The binder covers a patch of the target where neighbouring strands meet the loops beside them. The patch is mixed: greasy side chains, threonines and exposed backbone lie next to both acidic and basic residues. The target is a bacterial EndoU nuclease domain-containing protein, and the sequence used may be one domain of it.

Target sequence: MKEKILQGQRKVPKNELIGGHSSTINNSNTDFAVEVLSNNADGTKNVLFTKQFSDGNISKLKKSTLFPDSWNDEQILNSILEVGNAPAISTRLRDGATWHRKIVNNVEIDVLKIGDNLSSGYPTGTKNAPRPSGF

Starting binder, a 78-residue minibinder: DEEEEESEEELKKIEIKLQARLKLKRLYRNKEMTLEAVAELFKEVMQAAEDEGIGNISPKEIIELIREAILMLKERNQ

Here is the predicted structure of the unmutated complex.
Amino acid sequence: MKEKILQGQRKVPKNELIGGHSSTINNSNTDFAVEVLSNNADGTKNVLFTKQFSDGNISKLKKSTLFPDSWNDEQILNSILEVGNAPAISTRLRDGATWHRKIVNNVEIDVLKIGDNLSSGYPTGTKNAPRPSGF
Amino acid sequence: DEEEEESEEELKKIEIKLQARLKLKRLYRNKEMTLEAVAELFKEVMQAAEDEGIGNISPKEIIELIREAILMLKERNQ
């Protein structure tokens, strides 16, 4: 789960990525190449990026919103846990996932859970973002 | 469930560019960055664009990739 939220997880056997929201996803990191699409008012960034996996394979392009550069991975994970502890806003019928949303340090964060387990955590890039699909 | 829309051609062009950038970084990290390897990579970039049926990758984007390669080769000599 930490890898999915932070650096992005490879969707085996393909080279597609799931997640990837850490500020460590930048052009100074030798495992990533990033194109910044826009800088958001809350300090988050909308990007396109690719990741190089340990076996040398390179991911397909992923669109993502990154947490602010000033947030380290510990702050990101702690904020996601805080949001996941808030009451659920809605439950998705197809799989029972719960949607949680909270503003933490000026960043609106969505968290999806299945039972007590985190499924996803990401910044929305704007306040009062649309509901995630299925919620 | 974090989908946003971009034109298919623009996404393919950006993908090729970013993948080329990662390949440059790997050549450098593995001490395999030679003029021959870089030339082969640029040939692969142009072929990928042609295969995808997109126009050409702009001269600006090619120059940026070349500049990155030159900087990496310069740092290796240090």

No binding was measured here; every structure and every effect described is a computed prediction. Each mutant was built on, and compared with, the best design so far, called the reference.

In the starting design, helix 1 of the binder did nearly all the work. Binder L11 and I14 sat against target L48 and L61, while L18 and L22 covered the strand residues around A33 and T50. Polar binder residues framed this core: K17 paired with E35, K25 bonded to the backbone of N27, N29 and F32, and R29 reached T30, Q52 and D31.

The first mutant carried R29→Q, near the far end of helix 1, and scored level with the reference, which was retained. R29 had hydrogen-bonded to target T30 and Q52 and formed a salt bridge with D31; Q29 only touched T30. Glutamine has no charge to offer D31, yet the prediction hardly moved, so this salt bridge seems not to have been essential in that setting.

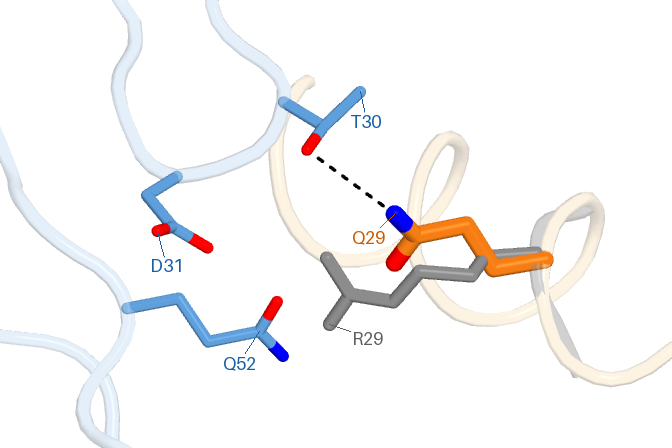
R29→Q in the binder, with target residues T30, D31 and Q52. Throughout, dashed lines are the polar contacts of just the one model drawn; the discussion ignores those that don't recur across predictions.

The next mutant combined E5→Q, in the N-terminal loop, with L11→V, early in helix 1. It scored below the reference and was not carried forward. E5 had made only slight contact with target K63, and Q5 made none that lasted. L11 had rested on L48 and L61, whereas V11 kept just a faint touch on L61. The smaller valine probably filled this greasy spot less well, though the two mutations were not separated.

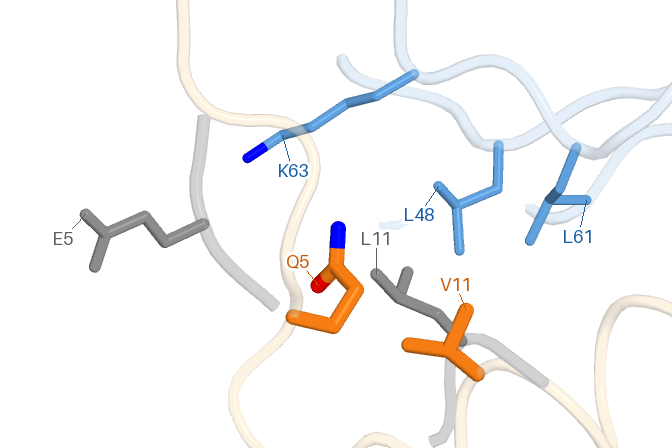
E5→Q and L11→V in the binder, with target residues L48, L61 and K63.

E6→R, in the loop, and K25→Q, in helix 1, were then tried together. The predicted effect was close to nil, and the reference stood. R6 lay more firmly against target L37 than E6 had. K25 lost its hydrogen bonds to the backbone of N27, N29 and F32, leaving Q25 with a slight contact to T30. One change may have offset the other, or neither may have mattered much.

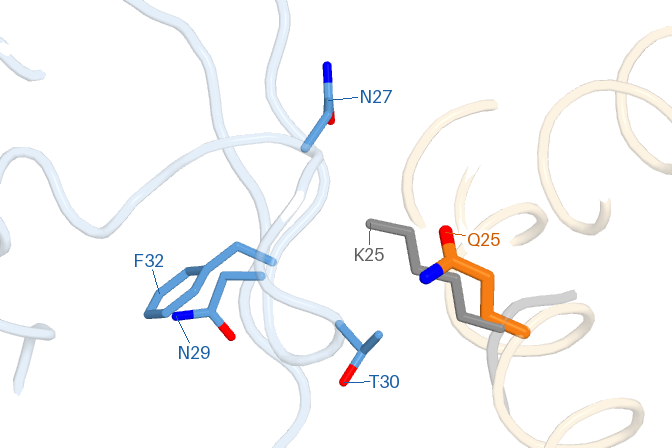
K25→Q in the binder, with target residues N27, N29, T30 and F32.

A four-way mutant followed, with E2→D, E4→A and E6→L in the loop and E15→V in helix 1. By the model it was far less likely to bind, and the reference was kept. In the reference, E15 hydrogen-bonded to the backbone of target L61 and lay against that residue, while E4 and E6 made only slight contacts and E2 none. Valine cannot form the side-chain hydrogen bond that E15 made, a plausible contributor. The mutant had no reliable predicted placement, however, so its own contacts cannot be read and the blame cannot be assigned.

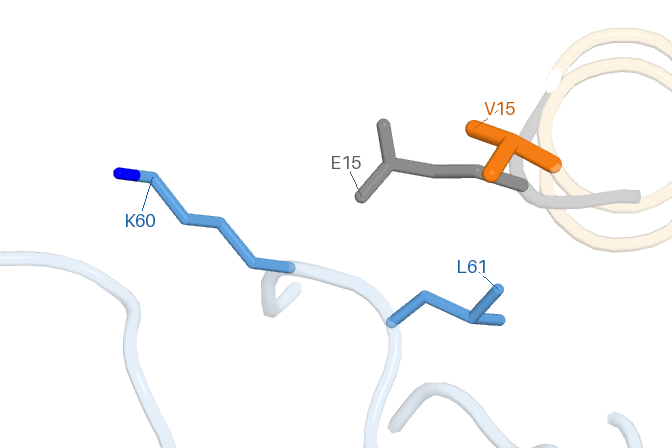
E15→V in the binder, with target residues K60 and L61.

I14→Y, in the middle of helix 1, was tested alone. It scored above the reference and became the new one. Y14 kept the same target neighbours as I14, namely E35, L48 and L61. Around it, E15 gained contact with K60, and L18 gained contact with L48 and a hydrogen bond from its own backbone to T50. Tyrosine's larger aromatic ring probably covered this mixed surface better than isoleucine did.

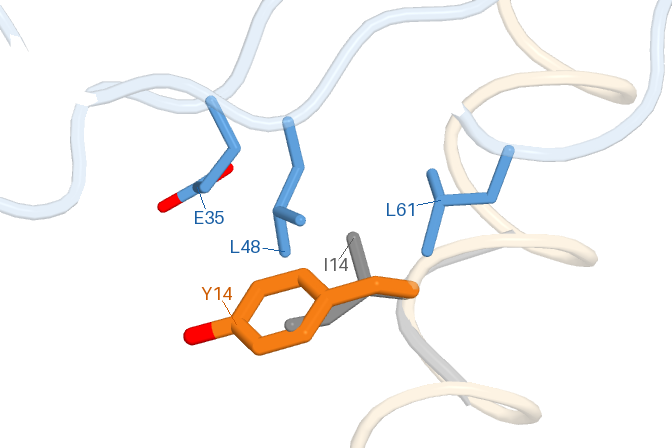
I14→Y in the binder, with target residues E35, L48 and L61.

The next mutant changed two loop residues, E2→P and E3→F, and two in helix 1, L22→N and K25→F. Its predicted effect was positive, and all four mutations entered the reference. P2 now touched target N46, and F3, previously idle, reached L37, N46, L48, K63 and S64. L22 had leaned on F32, A33, T50, K51, Q52 and I58; N22 touched fewer residues but hydrogen-bonded to T50 and to the backbone of D31. F25 kept contact with T30 but lost K25's backbone hydrogen bonds. Salt bridge K17–E35 also disappeared. The new aromatic contact at position 3 is the likeliest source of the gain, but the four mutations were never tested apart.

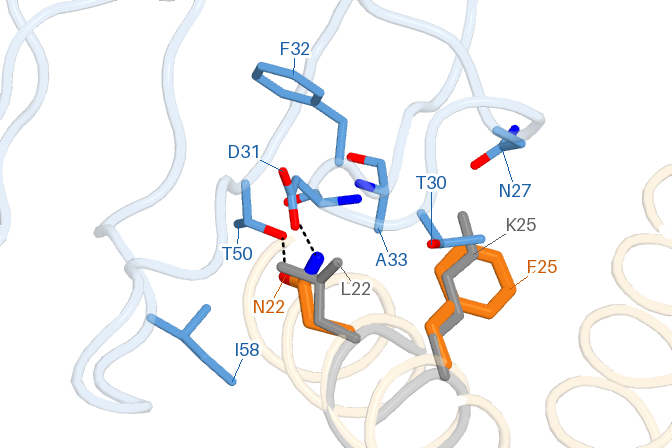
L22→N and K25→F in the binder, with target residues N27, T30, D31, F32, A33, T50 and I58.

L18→K, F25→E and R26→V in helix 1 were joined by R76→H in helix 3. This mutant scored far below the reference, which did not change. L18 had been the most buried-looking contact of the helix, touching A33, V34, E35, L48, F49 and T50. F25 had touched T30, R26 had touched Q52, and R76 had met S28 and T30 with a hydrogen bond to the backbone of S28. Putting a charged lysine among greasy neighbours is a reasonable suspect, but no trustworthy pose came back to confirm it.

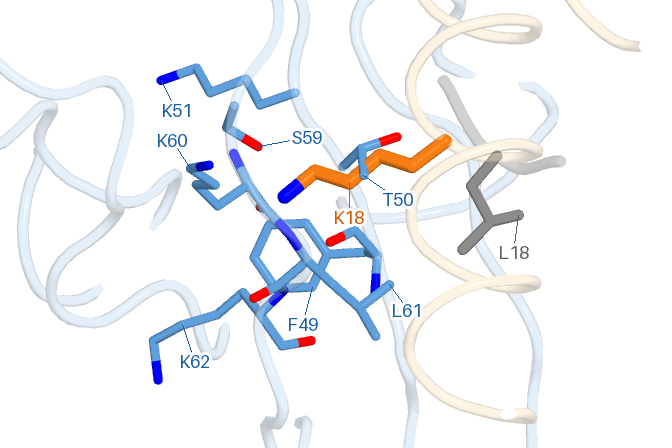
L18→K in the binder, laid onto the reference's pose, with target residues F49, T50, K51, S59, K60, L61 and K62.

R21→I, a single mutation in helix 1, made the design less likely to bind, by the model, and was dropped. R21 had hydrogen-bonded to target N27 and to the backbone of V34 while resting on A33. I21 kept only A33. Isoleucine's side chain cannot hydrogen-bond, which probably explains the loss; a regained K17–E35 salt bridge did not make up for it.

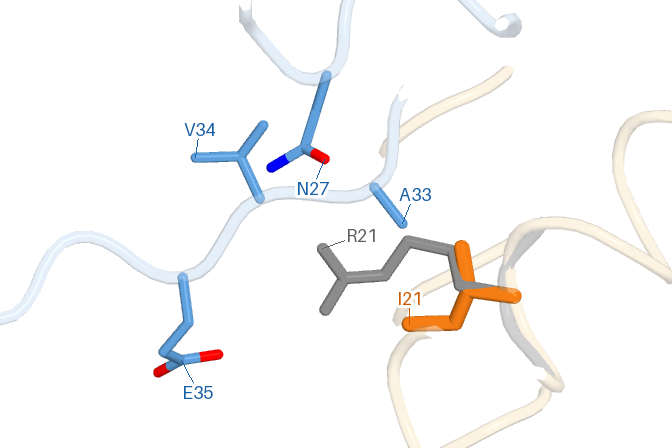
R21→I in the binder, with target residues N27, A33, V34 and E35.

Another four-way mutant paired F3→W in the loop with L18→V, R21→F and N22→M in helix 1. The predicted effect was strongly negative, and the reference remained. These positions had supplied the aromatic contact near L37 and K63, the greasy contact around A33 and F49, and hydrogen bonds to N27, T50 and the backbone of D31 and V34. Replacing both R21 and N22 with nonpolar residues removed polar partners, which may have hurt. With the pose uncertain, the four effects cannot be told apart.

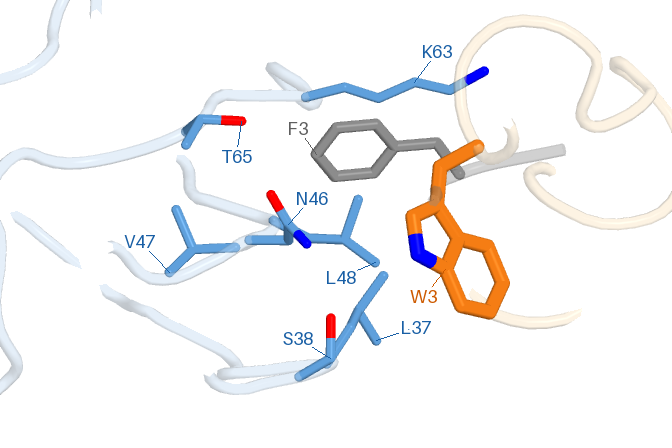
F3→W in the binder, laid onto the reference's pose, with target residues L37, S38, N46, V47, L48, K63 and T65.

F25→N and R26→K, neighbours in helix 1, gave a mutant indistinguishable from the reference, so neither was adopted. N25 still touched T30 and K26 still touched Q52. Elsewhere, K17 regained its salt bridge with E35 and R29 a hydrogen bond to Q52, while R29 lost its salt bridge with D31 and R21 its hydrogen bonds to N27 and V34. These gains and losses may have roughly cancelled.

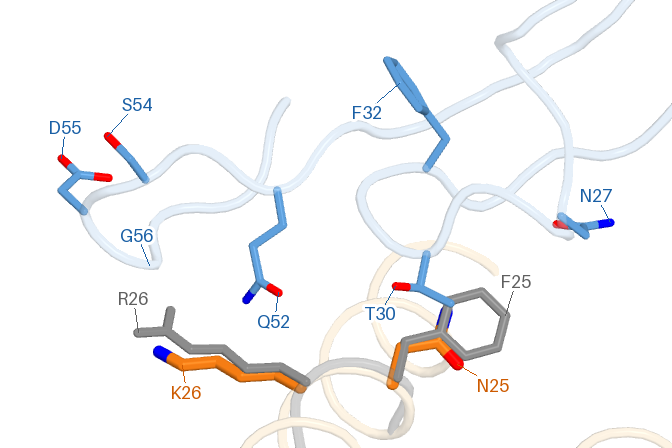
F25→N and R26→K in the binder, with target residues N27, T30, F32, Q52, S54, D55 and G56.

P2→A and E6→G in the loop were combined with L18→Y and F25→L in helix 1. The mutant scored far below the reference and was set aside. P2 had touched N46, E6 had only grazed L37, and F25 had met T30. L18 again had the most to lose, and the bulkier, partly polar tyrosine may not have fitted its place. That remains a guess, since the new pose was unreliable.

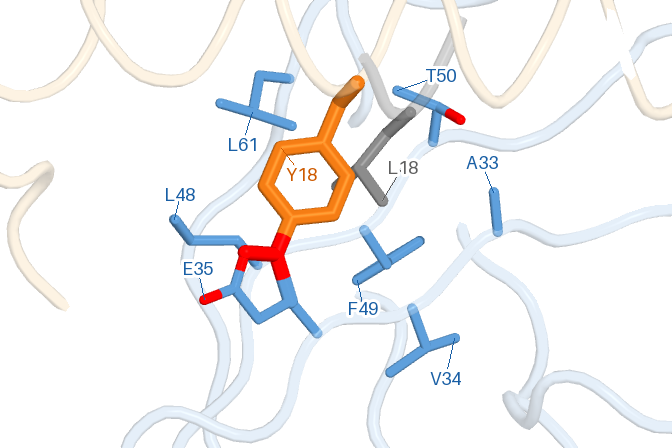
L18→Y in the binder, with target residues A33, V34, E35, L48, F49, T50 and L61.

Only two mutations, P2→D and N22→F, made up the next mutant, yet its predicted effect was again heavily negative. The reference was unchanged. P2 had touched N46; N22 had hydrogen-bonded to T50 and the backbone of D31 and lain near Q52 and I58. Phenylalanine's side chain cannot make those hydrogen bonds, which may have counted, but P2→D could equally have contributed and the placement was not dependable.

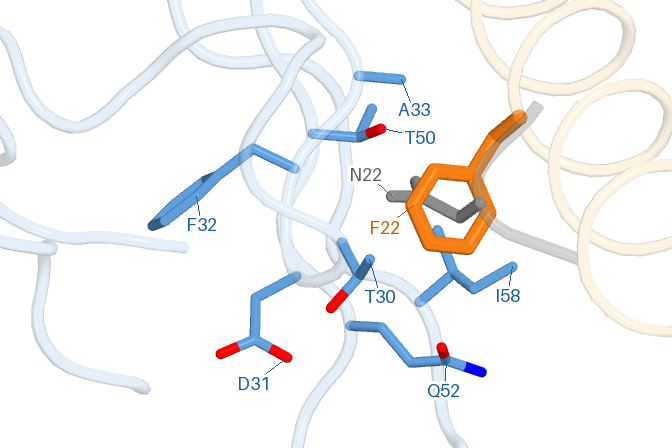
N22→F in the binder, with target residues T30, D31, F32, A33, T50, Q52 and I58.

E15→Q and R29→E in helix 1 came with L73→G and R76→H in helix 3. By the model this mutant was much less likely to bind, and it was discarded. E15 had bonded to the backbone of L61, R29 had bonded to T30 and paired with D31, L73 had grazed T30, and R76 had met S28 and T30. R29→E set a negative charge where the target has the negative D31, so repulsion is a likely factor. No confident model exists to test that, and the other three mutations may share the cost.

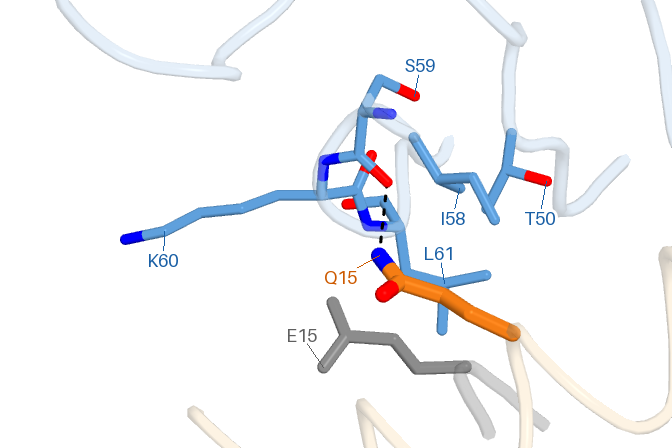
E15→Q in the binder, with target residues T50, I58, S59, K60 and L61.

N56→S and S58→T lay in a binder loop away from the target. Together they scored above the reference, and both were carried forward. Neither position touched the target before or after. The one gain listed was a hydrogen bond from R26 to the backbone of S54, and the contacts do not explain how the loop would have caused it.

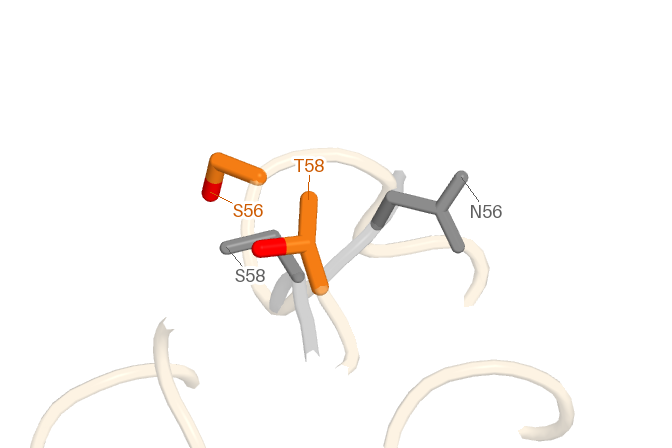
N56→S and S58→T in the binder, with no target residue close enough to draw.

F3→Y in the loop, Y14→I and N22→H in helix 1, and R76→A in helix 3 were tested together. The result was far below the reference, which stayed in place. Y3 lost every steady contact F3 had made, I14 gave up L37, and A76 lost the hydrogen bond and contact with S28. H22, by contrast, touched more of the target than N22 had, adding F32, A33 and K51. Losing the aromatic contact at position 3 probably outweighed that, although the mutations were not separated.

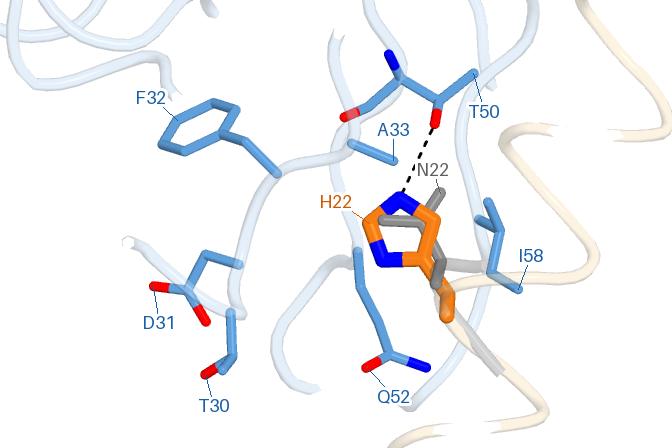
N22→H in the binder, with target residues T30, D31, F32, A33, T50, Q52 and I58.

E50→I, in helix 2, scored below the reference and was rejected. Position 50 never touched the target. Contacts from M72 to N27 and from R76 to S28 disappeared, while K17 regained E35. Why a distant residue should do this is not evident from the contacts.

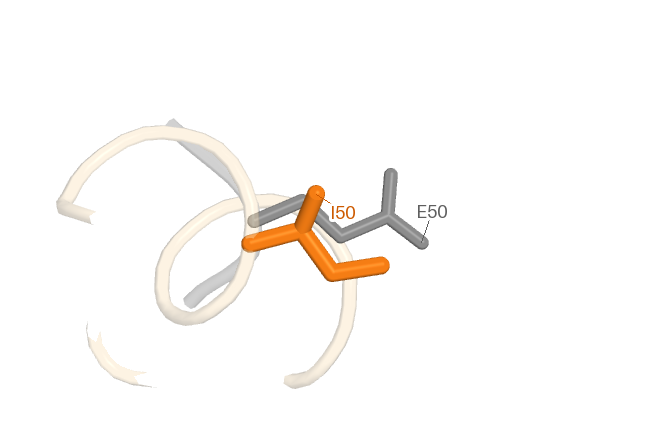
E50→I in the binder, with no target residue close enough to draw.

E4→A, in the N-terminal loop, left the prediction essentially where it was, and the reference was kept. Neither E4 nor A4 had a steady target contact, which fits the flat result.

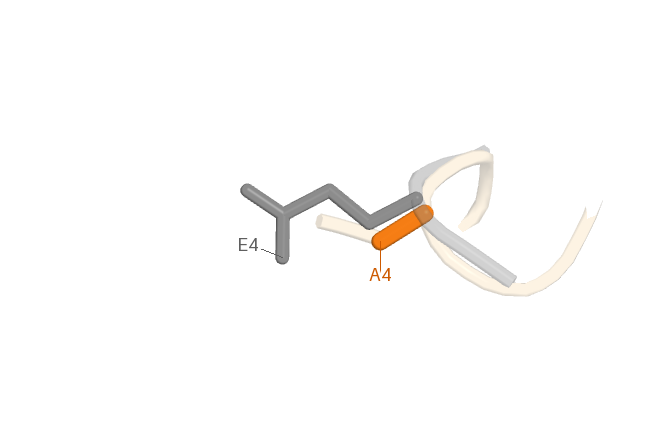
E4→A in the binder, with no target residue close enough to draw.

The best design overall was therefore the reference carrying I14→Y, E2→P, E3→F, L22→N, K25→F, N56→S and S58→T. It scored far above the starting design, with a confidently predicted interface.

Final binder: DPFEEESEEELKKYEIKLQARNKLFRLYRNKEMTLEAVAELFKEVMQAAEDEGIGSITPKEIIELIREAILMLKERNQ

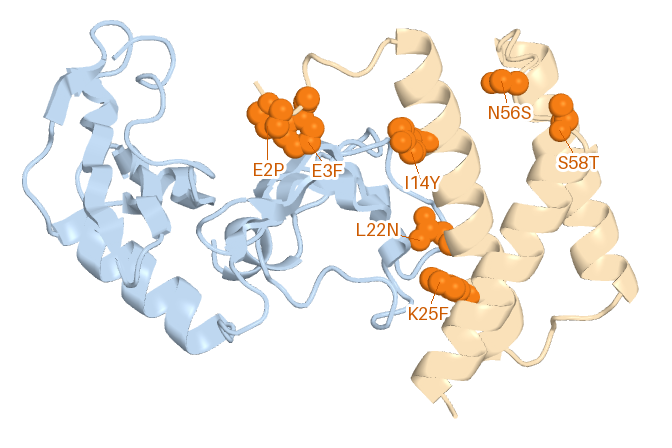
The whole final complex, with the target in pale blue, the binder in pale orange, and side chains that differ from the start as orange spheres.

For this target, the predictions favor a helix with a greasy centre and polar flanks. The clearest evidence comes from mutations tested alone: tyrosine at 14, against E35, L48 and L61, was preferred to isoleucine, and arginine at 21, bonding to N27 and the V34 backbone, was preferred to isoleucine. Leucine at 18 is the best-supported centre, since every mutant that replaced it, with lysine, valine or tyrosine, fell far, though always alongside other mutations. With similar doubt, the predictions favor phenylalanine at 3 against L37, L48 and K63, leucine at 11 against L48 and L61, glutamate at 15 for the L61 backbone, asparagine at 22 near T50, and arginine at 76 near S28.

Position 25 looks more forgiving, as lysine to glutamine and phenylalanine to asparagine each came in mutants that scored level. At 29, arginine could become glutamine without penalty in the starting design, but a negative charge facing D31 is best avoided. Residues off the interface still deserve care: the 56 and 58 pair helped and E50→I hurt, in both cases for reasons the contacts do not show.